# Fitting a minibinder to a Flavobacterium 2'-5' RNA ligase

The surface this binder covers on the 2'-5' RNA ligase from Flavobacterium takes in the N-terminal tail, a strand leading into a helix, and the end of another helix with the loop beyond it. Our 74-residue minibinder meets it with three helices and a long loop. Structures and binding effects here, however plausible, are all computed rather than measured.

Target: MKQIPMYSLVIFPYLEQQNLVKLFKKSLKTEIGWFGSFNSEAHITIINLESELALGLYLNRIKDFCKTITPHKVMFNSFNSFGNHTFYISPDDESQLYLNKIIITLHKFIGFEVKNANAHITIARGLDEERMKKAKQQFSSTIINFEFICNCICVRRFNEQTKQYSDIIEKINFK

Starting binder: MADHEKDLKRQFEAMTKEELEELLEELERDIRKQKRYIRNGEEYDGEYIDYGDLLKMYQTAKRIALIVLKEKNQ

Backbone model:
């Protein structure tokens, strides 16, 4: 059983890009059935905080880190997979370096060592070999060009009624 | 002492003794909870952080809070 963090701190692509990912998910569901992350809005996870206690201990330090981040244009332009279980959208090489650096250095700033970061926008979780093959085939000709200004991290709280991180608590601006 | 630990210490020093005691009770409850989840083989859906990392976070916070509480009792 997996325990869900109370808070998820994320970067959002633009609304039209979020809406396009929603359409990708609906199209995929008709082919492979329901999958993890189907109901979630498109986002890039930077750090999750387990509880009100964790938020209270580290949010101010996270805000201090965010003041040092220079906003940057980022591009997400390809599909990828992690094993056979996660199908996602990847940034280009420059955007990958920028976003991975945020993840790694933020974690280090609050006392964690993250060995590998892989900033991404999840489409589907909990797949298997057969459903992954179908996902890759379905999107094999789809061109993605999600370009947006990365300038803030949004603090989201998990809502038990919606079963989503639908409560936006705060928006933390970069430099 | 690491910079994030110094920051936690300053944060706790600004609390009243009663607030810090309440924080310590909450930390102890969460540490027991994380140990139980690890013992039961449960996973934390934290993306980059697992339960081992989370437990270490809370144990560090507890250690620093105890130092500050001892200083306030002097």
């Amino acid at each position: 059983m997996k325990q869900i963090p109370m808070y998820s701190l994320v970067i959002f692509p633009y609304l039209e890009q979020q809406n396009l990912v929603k359409l990708f998910k609906k199209s995929l569901k008709t082919e492979i059935g329901w999958f993890g992350s189907f109901n979630s809005e498109a986002h890039i996870t930077i750090i999750n905080l387990e509880s009100e206690l964790a938020l209270g201990l580290y949010l101010n330090r996270i805000k201090d880190f965010c003041k040092t981040i220079t906003p940057h244009k980022v591009m997400f332009n390809s599909f990828n997979s992690f094993g056979n279980h996660t199908f996602y959208i990847s940034p280009d090489d420059e955007s990958q370096l920028y976003l991975n650096k945020i993840i790694i250095t933020l974690h280090k700033f609050i006392g964690f060592e993250v060995k590998n970061a892989n900033a991404h926008i999840t489409i589907a979780r909990g797949l298997d070999e057969e459903r992954m093959k179908k996902a890759k085939q379905q999107f094999s000709s789809t061109i993605i060009n999600f370009e947006f200004i990365c300038n803030c991290i949004c603090v989201r709280r998990f809502n038990e009624q919606t079963k989503q991180y639908s409560d936006i608590i705060e928006k933390i601006n970069f430099k | 002492m690491a910079d994030h630990e110094k920051d936690l210490k300053r944060q706790f020093e600004a609390m009243t003794k009663e607030e810090l005691e309440e924080l310590l009770e909450e930390l102890e409850r969460d540490i027991r909870k994380q140990k139980r989840y690890i013992r039961n083989g449960e996973e934390y859906d934290g993306e980059y952080i697992d339960y081992g990392d989370l437990l270490k976070m809370y144990q560090t916070a507890k250690r620093i809070a105890l130092i500050v509480l001892k200083e306030k009792n002097q």

Residues belong to the binder unless marked as the target's. Each round is compared with the best design so far.

## The long loop and its flanking helices

What does F12->D + Y48->R do? It is predicted to destabilize the complex severely, leaving no reliable binding arrangement. F12 in helix 1 lay against target L57, and loop residue Y48 against target I103, H107 and V114. Charges probably suit these largely nonpolar spots poorly, though neither swap is isolated.

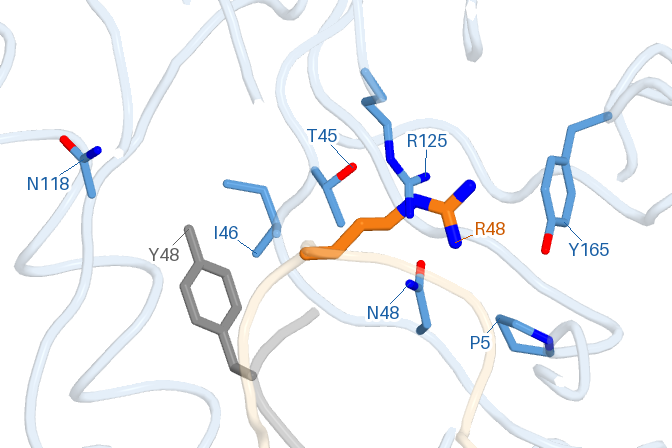
Y48->R, laid onto the earlier pose near target T45, N48 and R125, with the old side chain gray, the new one orange and target residues blue. The close-ups each come from a single predicted structure, whose polar contacts are dashed; the text goes by what most predictions agree on, which may be fewer bonds.

How about Q34->W + D45->G? Predicted affinity increases. In helix 2, tryptophan rests against target E50, where glutamine made a hydrogen bond. In the loop, glycine gives up contact with target K2 and a salt bridge to target R125, but keeps the backbone hydrogen bond to target Q3. A broader ring or a more flexible loop might help, and both swaps are carried forward.

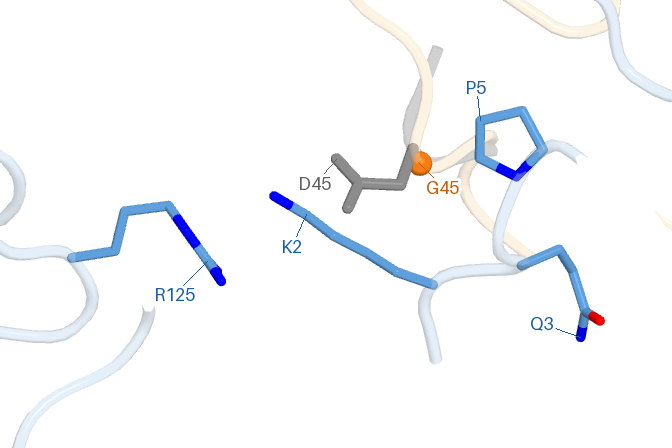
D45->G beside target K2, Q3, P5 and R125.

Does Y37->H, in helix 2, make a difference? Predicted binding is essentially unchanged. The smaller ring only grazes target Q3, which tyrosine leaned on, and E42 and E43 lose their hydrogen bonds to the target's tail. These contacts seem dispensable here.

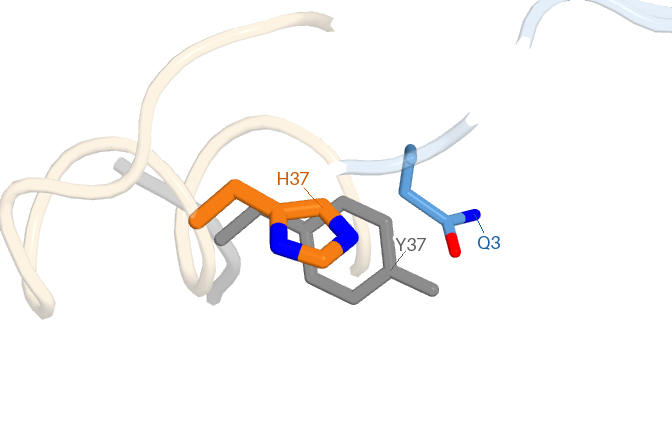
Y37->H next to target Q3.

And L23->M, in the same helix? Predicted affinity holds about level. Leucine hardly reached target L53 and L57, while flexible methionine settles against that L53. The added nonpolar contact comes with lost hydrogen bonds to the tail, and the swap is not kept.

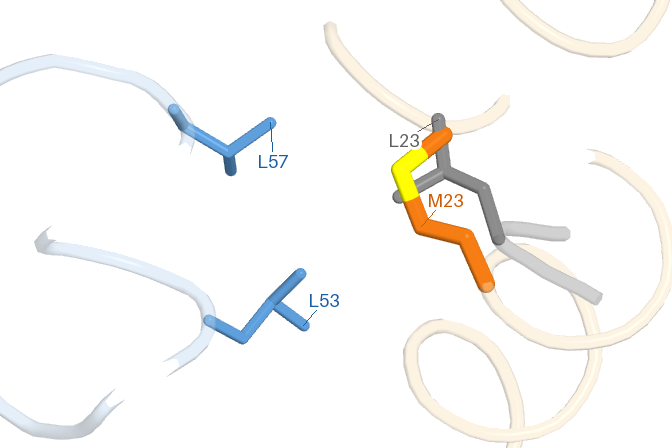
L23->M near target L53 and L57.

## Helix 1 and the loop

What happens with D7->Q? Predicted binding stays about the same. The salt bridge to target R61 becomes a hydrogen bond, suggesting that a neutral polar partner serves this arginine as well as an acid does.

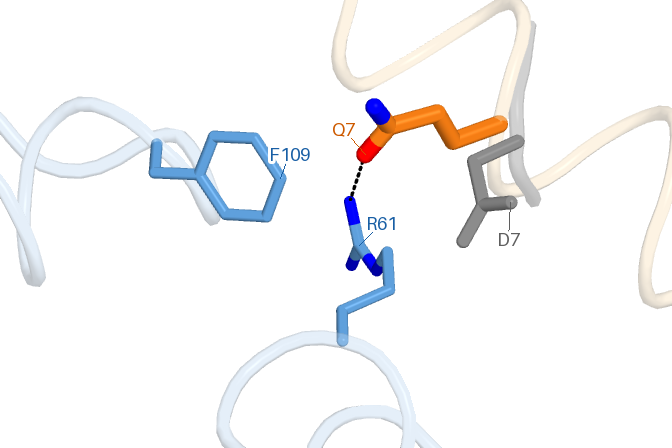
D7->Q with target R61 and F109.

How does Y48->K fare? Predicted affinity decreases sharply. Lysine touches the same target residues as tyrosine (I103, H107, V114 and A117), so the contacts alone don't explain the drop. A slim, charged chain is probably a poor substitute for a broad ring in this mostly nonpolar site.

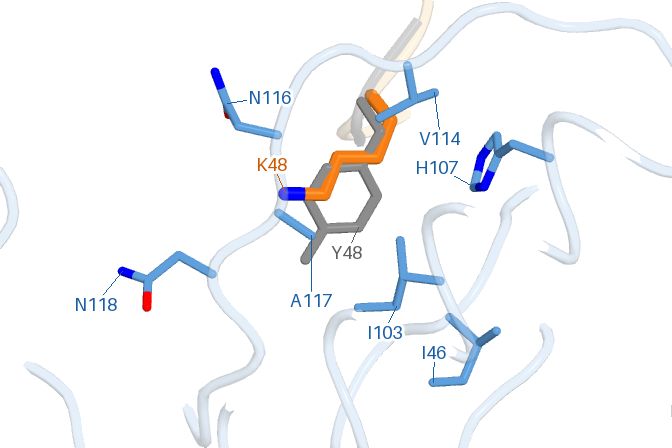
Y48->K among target I103, H107, V114 and A117.

What comes of D7->W + Q11->W? The pair is predicted to diminish binding greatly. The rings lie along target G56, L57 and R61, but the salt bridge to that arginine and Q11's hydrogen bond to the target's L57 backbone are gone. Added bulk apparently cannot replace these polar links.

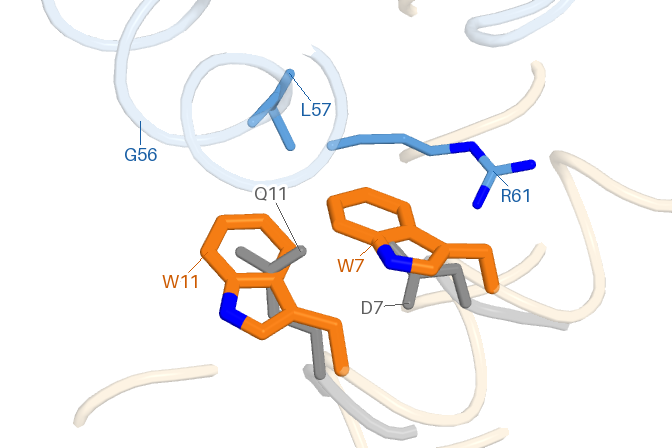
D7->W + Q11->W along target G56, L57 and R61.

What about E43->K + D53->L? Predicted binding is heavily reduced. E43 made backbone hydrogen bonds with target M1 and Q3, whereas lysine finds no lasting contact. In helix 3, leucine touches target F112 as aspartate did. The binder shifts and Y48 leaves target I103 and H107, which may account for much of the loss.

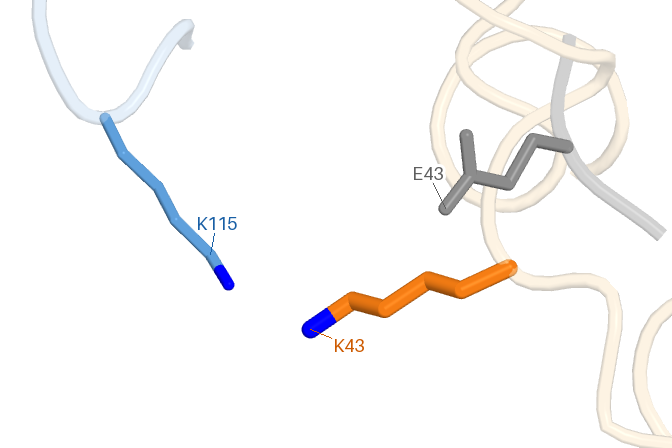
E43->K near target K115, with the old binder laid onto the new pose.

Where does Y44->F + M57->E lead? It is predicted to destabilize the complex badly, and no dependable pose emerges. Loop residue Y44, which lay against target P5 and E50, loses only its hydroxyl. M57 in helix 3 nestled against target Y58, G111 and F112, where a carboxylate seems the likelier problem, though this round cannot separate the two.

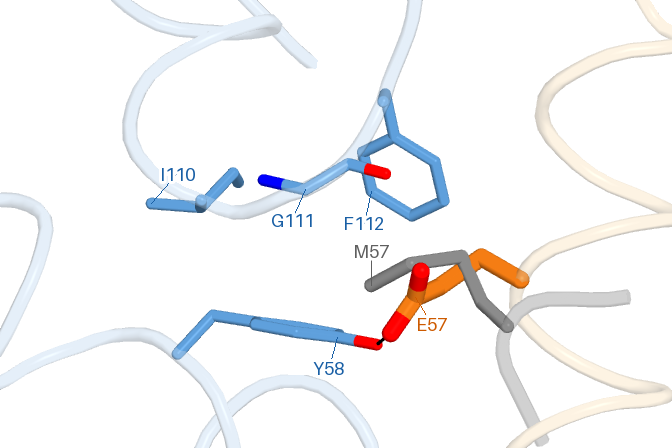
M57->E facing target Y58, I110, G111 and F112.

What does Y44->H do on its own? Predicted affinity decreases. Histidine hydrogen-bonds to target E50 but no longer covers target P5, and the binder's Y58 loses its hold on that glutamate. The new bond seems not to repay the larger ring's packing.

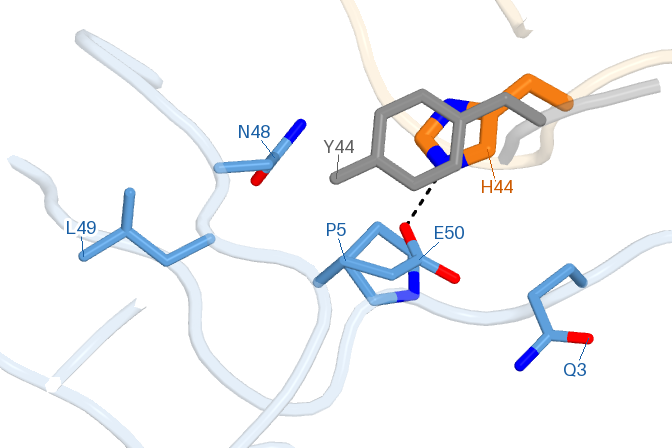
Y44->H near target Q3, P5 and E50.

How does the complex respond to H4->E + E43->Q? Predicted binding is drastically reduced, with no trustworthy placement of the binder. H4 in helix 1 sat against target R61, I110 and G111, while E43 held the tail. Glutamate might pair with the arginine but could fit poorly beside the isoleucine. Either swap may be responsible.

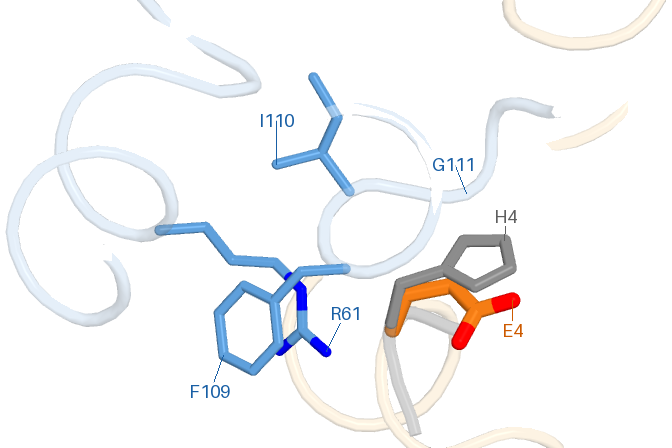
H4->E beside target R61, F109, I110 and G111.

And Q11->N + E43->R? Predicted affinity again falls steeply, and the pose is uncertain. Asparagine may be too short for Q11's bond to the target's L57 backbone, and arginine brings positive charge near target K2. Both explanations are guesses.

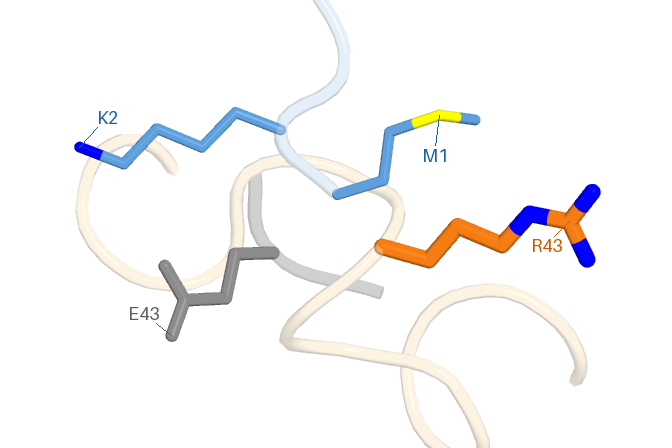
E43->R near target M1 and K2, laid onto the earlier pose.

What is the effect of Y48->P? It is predicted to diminish binding severely. Proline still touches target H107 and V114 but cannot reach target I103 or A117, and it constrains the loop's backbone. Together with the lysine result, this suggests the site needs both size and nonpolar surface.

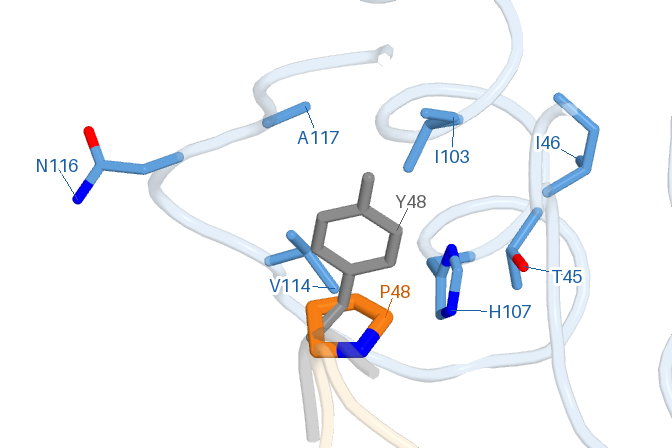
Y48->P with target I103, H107, V114 and A117.

Does K17->V + I49->L change anything? Predicted binding is much as before. Position 17, in helix 2, makes no consistent target contact with either side chain. In the loop, leucine keeps isoleucine's contact with target F112 and adds target H107, so a similar hydrophobe appears acceptable.

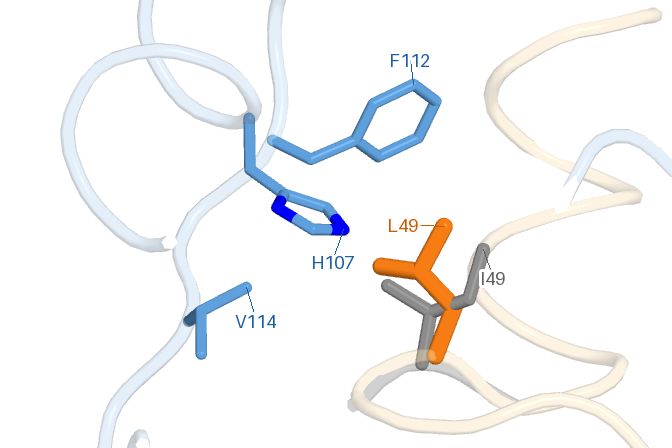
I49->L beside target H107, F112 and V114.

## Helix 3 and the target's tail

What follows from L54->R in helix 3? Predicted affinity decreases greatly. Leucine sat between target E50 and F112. Arginine keeps the phenylalanine contact but bonds to the target's N48 backbone instead of pairing with the glutamate, and G45 loses its bond to target Q3. The long, charged chain may be displacing the loop.

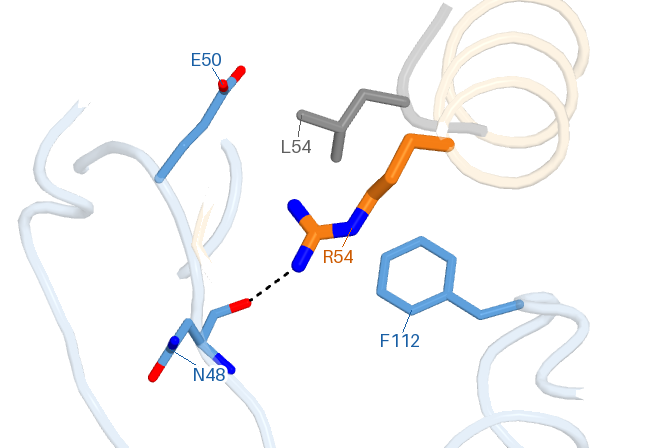
L54->R among target N48, E50 and F112.

How does Y51->H play out? It is predicted to boost binding, and joins the best design so far. Tyrosine touched target Q3, while histidine has no persistent target contact. W34 now reaches that glutamine, and K33 forms a salt bridge with target E50. The benefit may be indirect, with a smaller ring letting its neighbors settle.

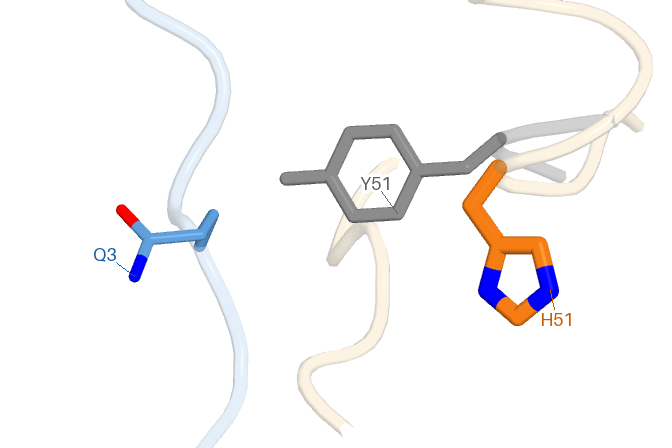
Y51->H near target Q3.

What about the binder's Y58->R? Predicted binding is reduced. Tyrosine hydrogen-bonded to target E50 and S51 and leaned on target L53. Arginine keeps the serine bond and forms a salt bridge with the glutamate, but leaves the leucine. K33 and W34 lose their bonds to that glutamate, so arginine may simply be displacing existing partners.

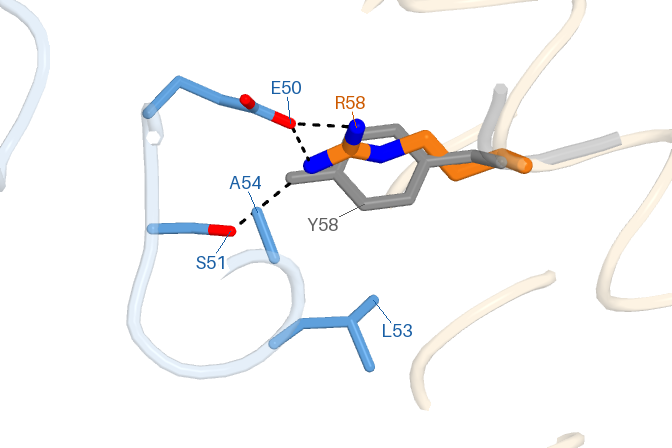
Y58->R with target E50, S51, L53 and A54.

And E43->W, back in the loop? It is predicted to destabilize the complex. The backbone bond to target Q3 survives, but that to target M1 goes, as does E47's to target N48. Earlier rounds lost the tail bonds at little cost, so giving up negative charge near target K2 may matter more.

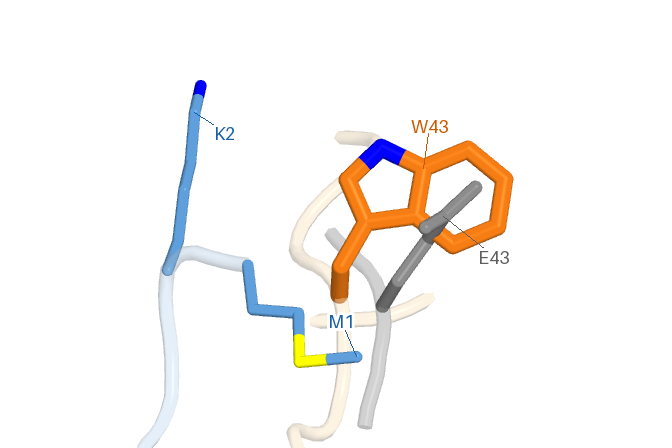
E43->W beside target M1 and K2.

## What this surface asks of a binder

The best design overall carries Q34->W + D45->G + Y51->H. Its modelled interface is confident, and its predicted binding is improved over the start.

Final binder: MADHEKDLKRQFEAMTKEELEELLEELERDIRKWKRYIRNGEEYGGEYIDHGDLLKMYQTAKRIALIVLKEKNQ

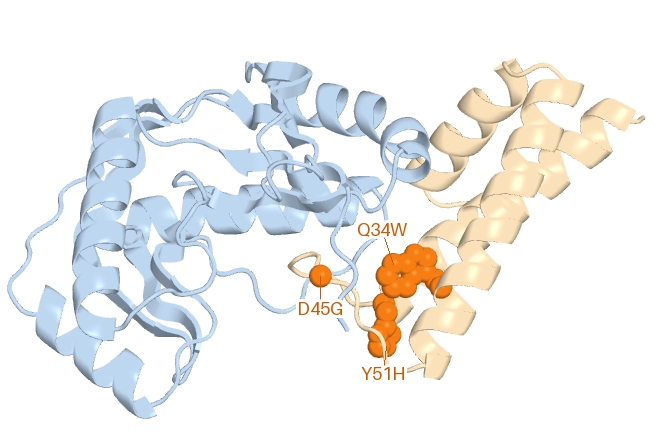
The final complex, with the target pale blue, the binder pale orange and side chains that differ from the start as orange spheres.

The predictions favor tyrosine at binder position 48, against target I103, H107 and V114, and a compact hydrophobe at 54. Around target E50, they favor tyrosines at 44 and 58, with the smaller histidine nearby at 51. Tryptophan at 34 and glycine at 45 are supported only as a pair.

Along the target's tail, glutamate is preferred at binder position 43, while position 7 accepts either aspartate or glutamine opposite target R61. H4, Q11, F12 and M57 look worth keeping, although each was changed only alongside another swap. Positions 23, 37 and 49 tolerate the conservative swaps tried.

The predictions argue against positive charge at 48, 54 or 58, proline at 48, and paired tryptophans at 7 and 11. On this surface, a new hydrogen bond or salt bridge seems a poor trade for a side chain that already fits.